# Substitutions in a minibinder against NrdR

The target is the transcriptional repressor NrdR.

Target sequence: MRCPKCQHNKSNVIDSRQAEDGNTIRRRRECDACHARFTTFERVEEVPLLVVKKDGTREQFSRDKIFNGILMSAQKRPVSSEDIENAITRIEQNIRRNHDGEVDSEVIGNLVMKELADLDEITYVRFASVYRSFKDVDEIEELLQEITKTVRAKKESKK

Starting binder: MTKEERRAFREKIFKPLATLIGFLYKVRKGKKVSKEDIEEVEESAEELKKLIKSEEFYEFKKYFN

Folding the sequences together gives this model.
């Protein structure tokens, strides 16, 4: 580790502590040349995750973007910020296990809907409505066909 | 189409669309479906059919290309 005072390339670790966040090792070092003492932090490098949009463009995976999208659908619902953060953590973990640094935005949308279906029905319906309307507008016709079929079946089973 | 016009149209399409999705979710969960539920769904389906055939919907779609 290069000394911040004299630029010498060797130092001794004189103390190591796990930082309060549990993800970082804080080390105290002494330069072998000038004996200056300094602190370094070590952490596991997070691999970047890219979202592939439907038009083929790429953007960085953003927890904040997903959080804000869910929050918009969850307004005035019994869905806490903690519930949303936990859902996003499960979504991110799923993506990192099943994809190699890139994921289609459609996969993310489907994972969000899966989480919301278990979390709150109204929030799920709101999110799914916006998602279908802006993802593929032709899916609205498929939905209408499914509705016609389902309503017909319910009327035929009537007493 | 302005930002405000897109927002207004999005709200017009949201309500009937949410009703249809909510109905299918309710059926898939095995929940009881009332006559009132069926009437609301049929009304929302007709409203949505009108919206997707409208000039406003065609203009709205252009913003996703």

All structures and effects here come from computer prediction, with nothing measured in the lab.

## L24→F/R28→V/F57→L

In the starting binder, our first template, L24 lies against target E146, I147 and T150, R28 forms a salt bridge with E146, and F57 touches target V137. With these substitutions, the binder ends up binding worse in the prediction. No reliable complex emerges, so crowding at 24 and loss of the charge pair are only candidate explanations.

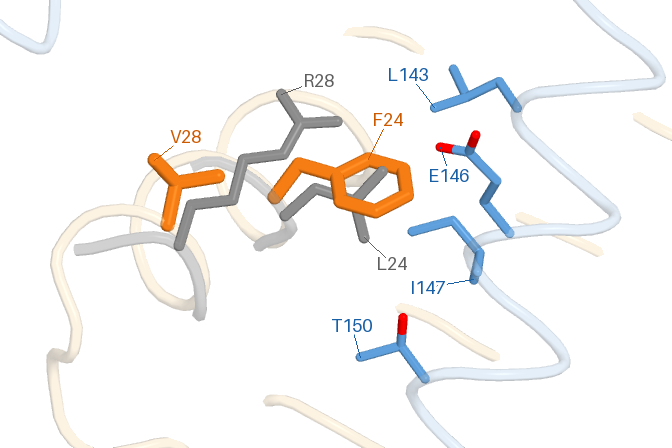
L24→F/R28→V near target E146, I147 and T150, with old side chains gray, new ones orange and target residues blue. These views use one predicted model apiece and draw its polar contacts as dashes; the text follows the consensus of the predictions, so the two can differ.

## L24→W/K35→Q/A45→L

L24 sits on target E146, I147 and T150, K35 has no lasting contact, and A45 grazes target L144 and I147. Against the template, this mutant is predicted to be a poorer binder. Its placement is uncertain, and the extra bulk at 24 or 45 may not fit.

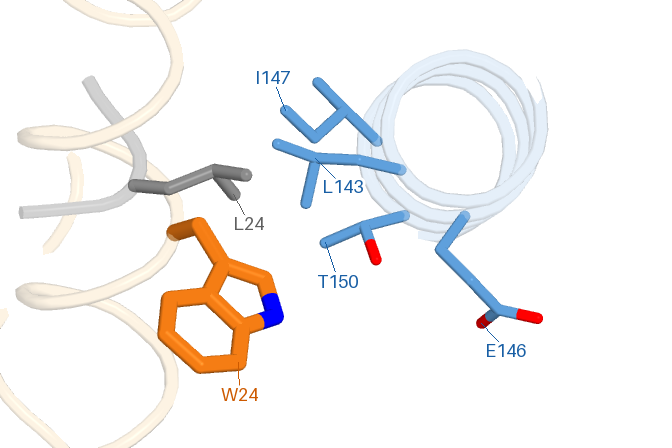
L24→W beside target L143, E146, I147 and T150.

## V41→K

V41, in binder helix 2, rests on target I147. In this mutant, the modelled hold on the target is weaker. The model cannot settle on a binding mode, plausibly because a charged lysine is costly to bury against isoleucine.

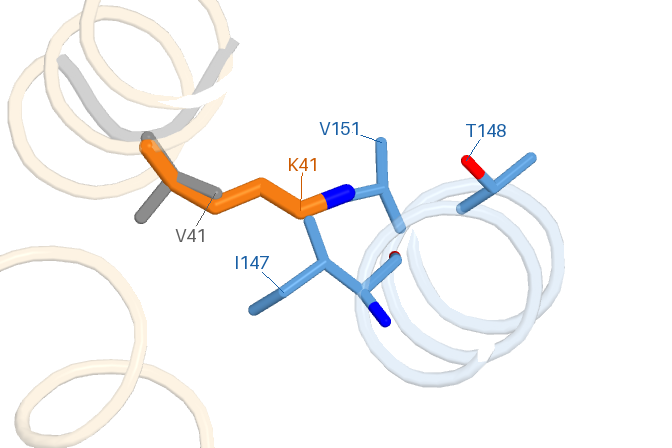
V41→K overlaid on the template's pose, near target I147, T148 and V151.

## I13→M/Y25→M/A45→L

I13 has no consistent contact, Y25 brushes target E121, and A45 skims target L144 and I147. Predicted affinity stands below the template's, with no dependable pose. Both mutants carrying A45→L lose ground, which suggests limited room there, but it is never tested alone.

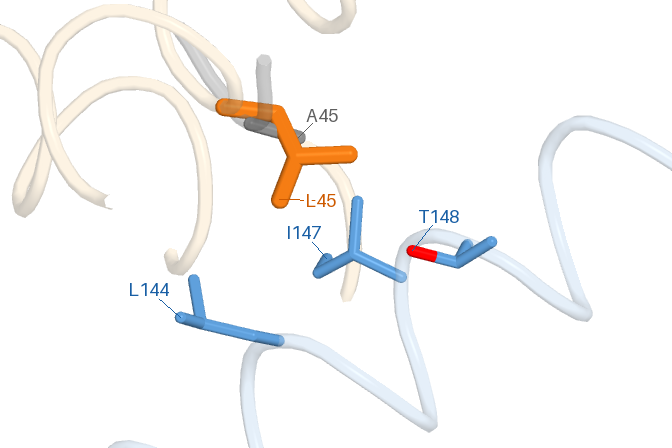
A45→L beside target L144, I147 and T148.

## R10→L/F14→D/V41→W

Binder R10, F14 and V41 contact target F134, V130 and I147, respectively. The mutant is predicted to bind worse and has no clear docking position. Aspartate facing a valine and tryptophan in a small residue's place are both plausible liabilities.

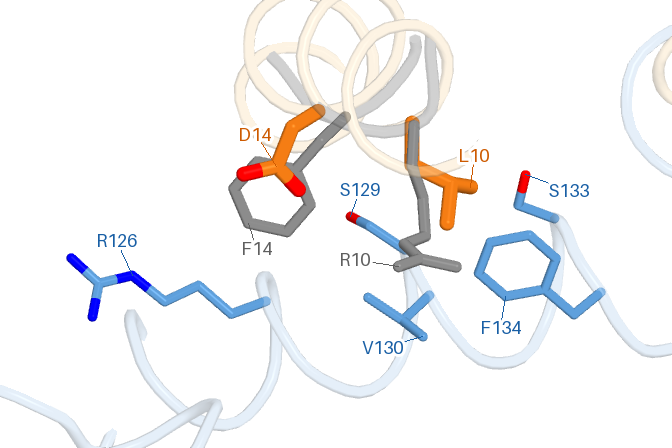
F14→D/R10→L overlaid on the template's pose, near target V130 and F134.

## L17→I

L17, in binder helix 1, only just reaches target S133 and L143. This substitution is predicted to make a better binder. I17 nestles against target S129, S133 and I140, while binder I21 picks up target V125 and Y25 picks up target A117. Leucine and isoleucine are the same size, so the gain probably comes from branching nearer the backbone. This mutant becomes the template.

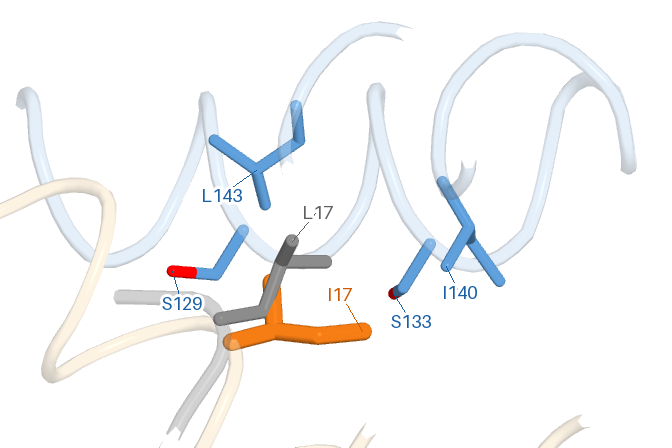
L17→I among target S129, S133, I140 and L143.

## F14→A/I21→S/F64→L

F14 covers target S129 and V130, I21 meets target V125, A128, S129, R132 and L143, and F64 lies on target F134, D136 and V137. The computed hold on the target is stronger.

A14 now contacts target M72, V130 and F134, while S21 and L64 touch the target only lightly. Binder I17 adds target V130 and L143, and A18 adds target R126, although F23 loses target T150 and Y25 loses target A117. Smaller side chains may let helix 1 settle closer, but the credit cannot be divided. All three are carried forward.

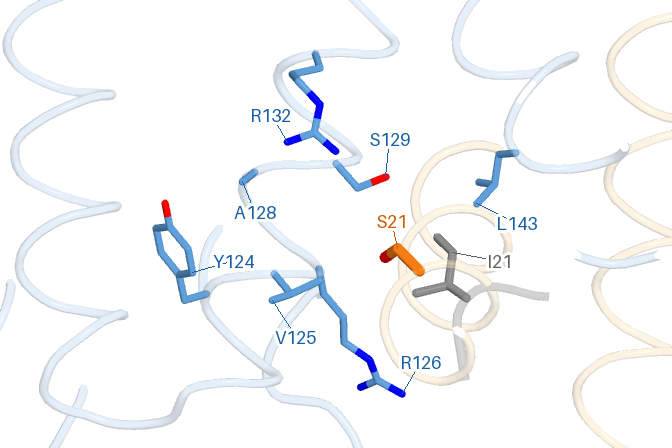
I21→S near target V125, R126, S129 and L143.

## I13→V/L20→I/S21→D

I13 touches target F134, L20 sits on target L143 and I147, and S21 hovers by target V125, R126, S129 and L143. Predicted affinity falls far below the template's.

I20 keeps its partners, V13 loses its contact, and D21 hydrogen-bonds to target S129. Binder R28 pairs with target E146, but I17 slips off target S129 and V130. A partly buried carboxylate may disturb the packing by more than the polar contacts repay.

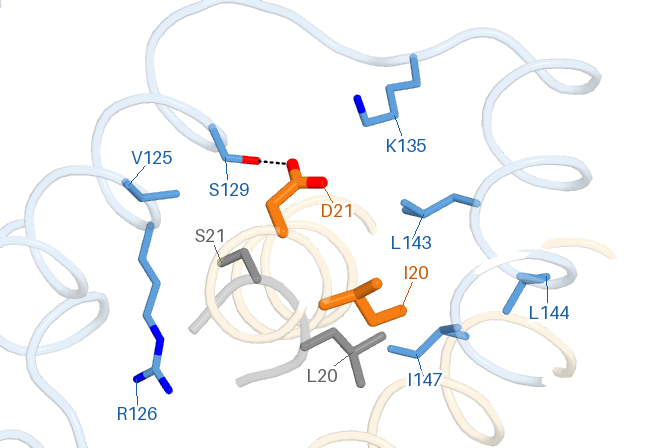
S21→D/L20→I near target S129, L143 and I147.

## I13→V/R28→K/V41→A

I13 contacts target F134, R28 has no stable partner in this template, and V41 rests on target I147. The binder ends up with better predicted binding.

V13 keeps F134, K28 stays free, and A41 just brushes target V151. Binder F23 gains target I147 and T150, perhaps using space freed at 41, though no substitution is isolated. I13→V also appeared in the previous mutant, so it guarantees nothing by itself. This is the new template.

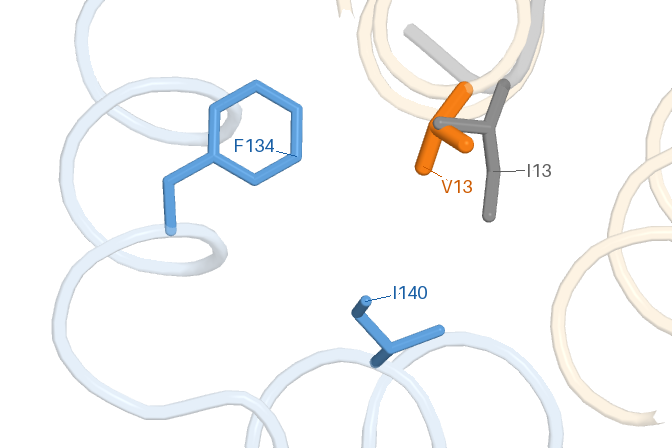
I13→V near target F134 and I140.

## R10→W/A14→F/E42→Y

R10 leans on target F134, and A14 fits against target M72, V130 and F134. E42 touches target V151 and forms a salt bridge with K155. The prediction is a far poorer binder, with no trustworthy pose. Phenylalanine may no longer fit at 14, and tyrosine cannot replace the charge pair.

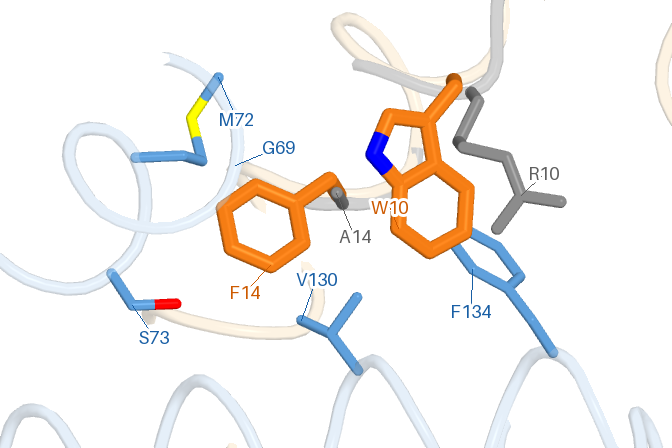
A14→F/R10→W overlaid on the template's pose, near target M72, V130 and F134.

## G22→S/Y25→F/L48→R

G22 lies close to target I122 and R126. Y25 hydrogen-bonds to target E121 and rests on I122 and V125, while L48 covers target I140 and L144. The modelled hold is much weaker, and no convincing complex forms. Putting arginine on a hydrophobic patch is a likely cost, as is removing the tyrosine hydroxyl.

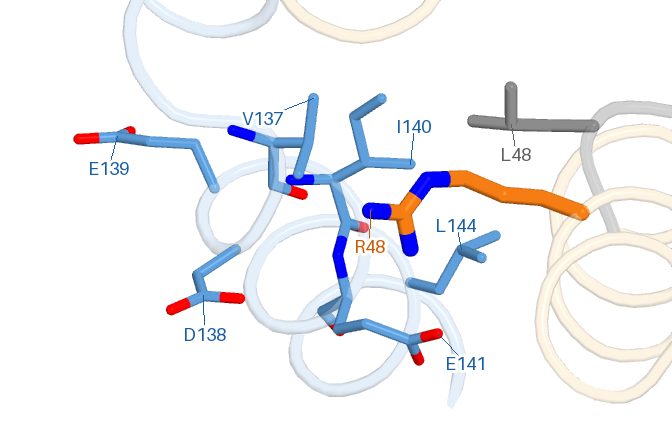
L48→R overlaid on the template's pose, near target I140 and L144.

## E40→Q

Binder E40 forms a salt bridge with target K76. Expected affinity after this substitution stands far below the template's. Q40 finds no steady partner, A14 loses target F134, and Y25 loses target I122, although binder K31 pairs with target E121. Glutamine has nearly the same shape as glutamate, so the charge probably helps position the binder.

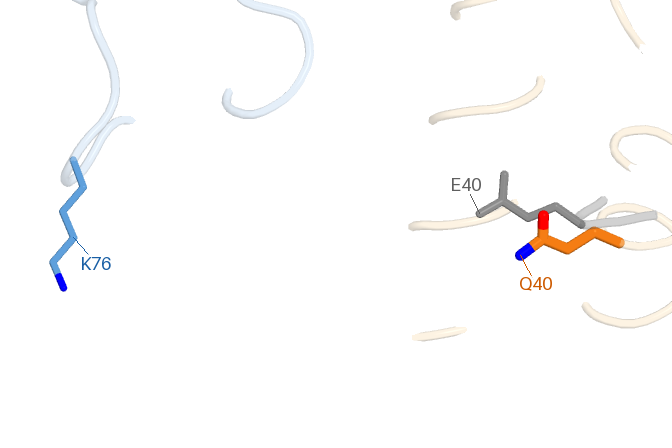
E40→Q beside target K76.

## V27→E

V27, late in binder helix 1, touches target T150 and K154. The mutant is predicted to bind about as well as before. E27 keeps both contacts and adds a salt bridge to K154, whose benefit may be offset by the cost of shedding water. The template keeps valine.

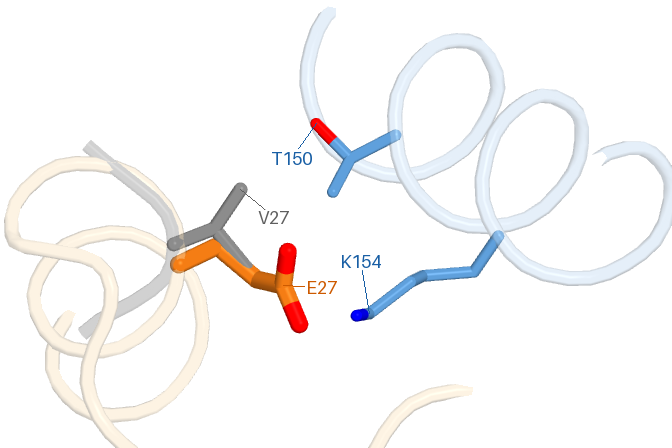
V27→E beside target T150 and K154.

## I17→M

Binder I17 is surrounded by target S129, V130, S133, I140 and L143. Methionine is predicted to leave a much poorer binder. It retains S133, I140 and L143 but misses S129 and V130. As with leucine, the side chain lacks a branch next to the backbone, which this site seems to favor.

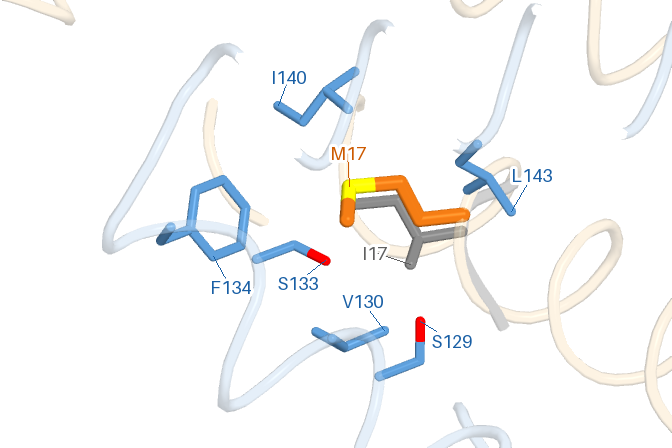
I17→M among target S129, V130, S133, I140 and L143.

## K29→R/E36→I/L48→V

K29 grazes target E121, E36 has no regular contact, and L48 spans target I140 and L144. The computed hold is weaker. Neither R29 nor I36 engages the target, V48 reaches only L144, and binder I17 loses target S129. Valine may be too short to cover the patch.

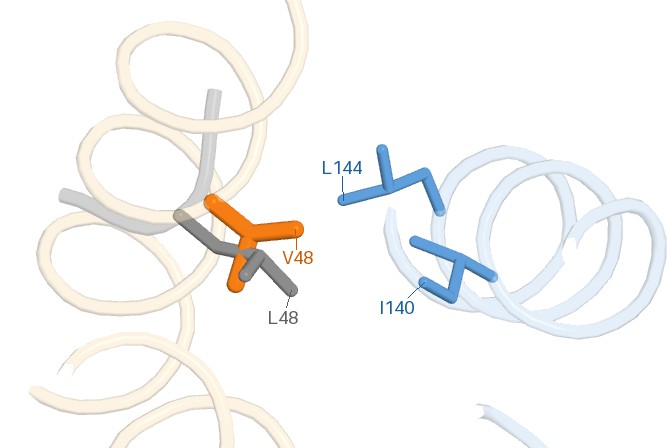
L48→V near target I140 and L144.

## S21→I/E40→W/K49→R

S21 lightly touches target V125, R126, S129 and L143, E40 pairs with target K76, and K49 lies on target L144. Predicted affinity stands well below the template's.

I21 packs against target S129 and L143, W40 against target Q75, K76 and R126, and R49 adds a hydrogen bond to target T148. However, the K76 salt bridge is gone, binder K26 approaches the like-charged target R77, and both A14 and I17 lose contacts. Removing the charge at 40 could explain much of this, given E40→Q.

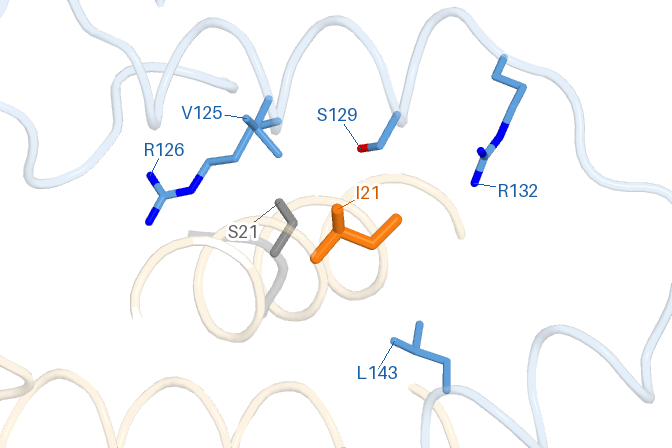
S21→I near target V125, S129 and L143.

## E11→Q/I17→D/L24→D

E11 skims target M72, I17 fills its site between target V130, I140 and L143, and L24 lies on target E146, I147 and T150. The binder ends up far worse in the prediction, without a credible pose. The aspartates probably fare badly on hydrophobic surfaces, and D24 could also repel E146.

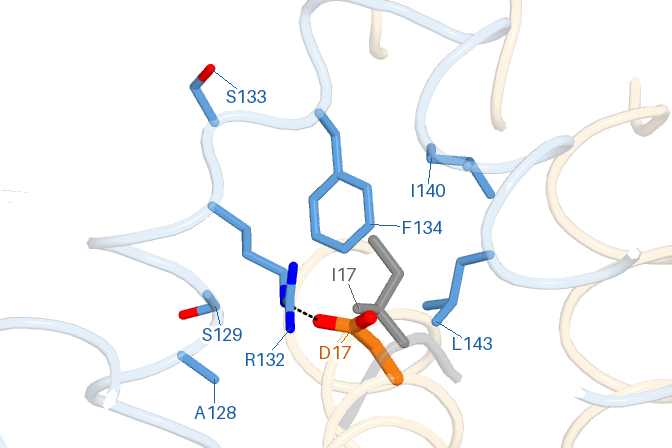
I17→D near target S129, S133, I140 and L143.

## G22→N/F60→M/L64→M

G22 is near target I122 and R126, while F60 and L64 in binder helix 3 both contact target F134. This mutant is predicted to be a much poorer binder. N22 touches target V125 and M64 keeps F134, but M60 loses it. Binder A14 also loses F134, and I17 loses target V130 and I140. Either the missing ring at 60 or added bulk at 22 could unsettle the fit.

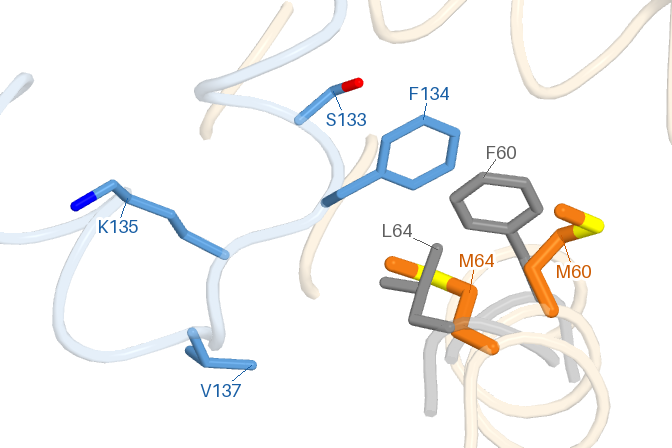
L64→M/F60→M near target F134 and V137.

## I17→A/E40→S/I52→Q

I17 occupies the hollow lined by target V130, I140 and L143, E40 pairs with target K76, and I52 contacts target I140. The predicted hold is far weaker, and the binder cannot be placed reliably. The likely cause is losing hydrophobic packing and the salt bridge together.

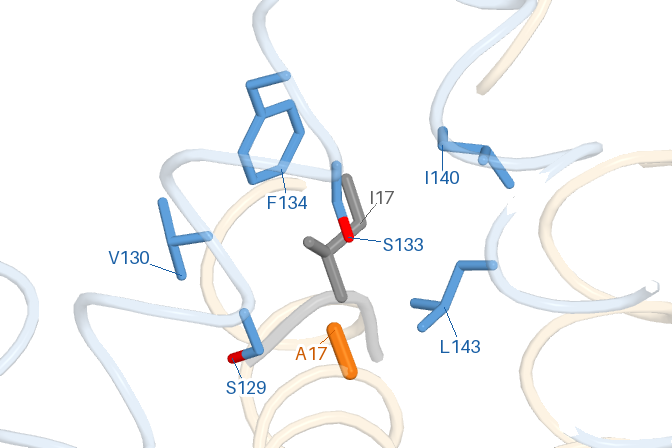
I17→A near target S129, V130, I140 and L143.

## What NrdR wants from a binder

The best design carries I13→V/F14→A/L17→I/I21→S/R28→K/V41→A/F64→L. It has a confidently modelled interface and is predicted to bind far better than the starting binder.

Final binder: MTKEERRAFREKVAKPIATLSGFLYKVKKGKKVSKEDIEEAEESAEELKKLIKSEEFYEFKKYLN

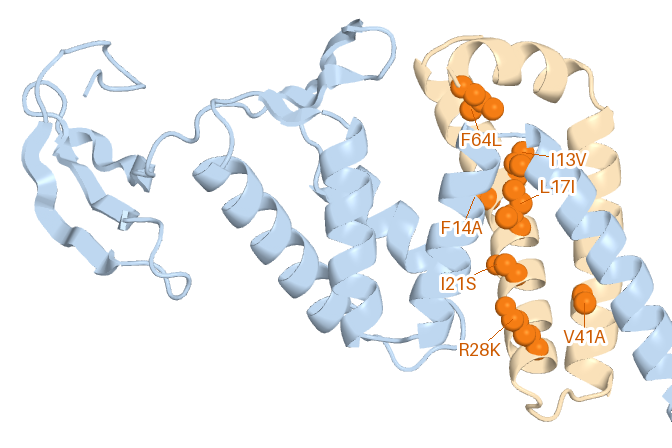
The final complex, with the target pale blue, the binder pale orange and side chains that differ from the start as orange spheres.

The predictions favor a close hydrophobic fit along the target's C-terminal helices. Single substitutions give the firmest evidence: isoleucine at binder position 17, ahead of leucine or methionine, a negative charge at 40 opposite target K76, and no lysine at 41.

The remaining preferences rest on contacts and combined substitutions. Small side chains are favored at binder positions 14, 21 and 41. Binder L20, F23 and L24 cover the target stretch from L143 to V151, L48 and I52 meet target I140, and R10, V13, F60 and L64 gather around target F134. Binder Y25, E42 and K3 add polar links to target E121, K155 and E59.

The predictions argue against burying charges on these hydrophobic surfaces, adding bulk at 14, 24 or 45, and shortening L48. An extra salt bridge, as at 27, need not improve predicted binding, and new contacts tend not to pay when the packing around binder I17 loosens.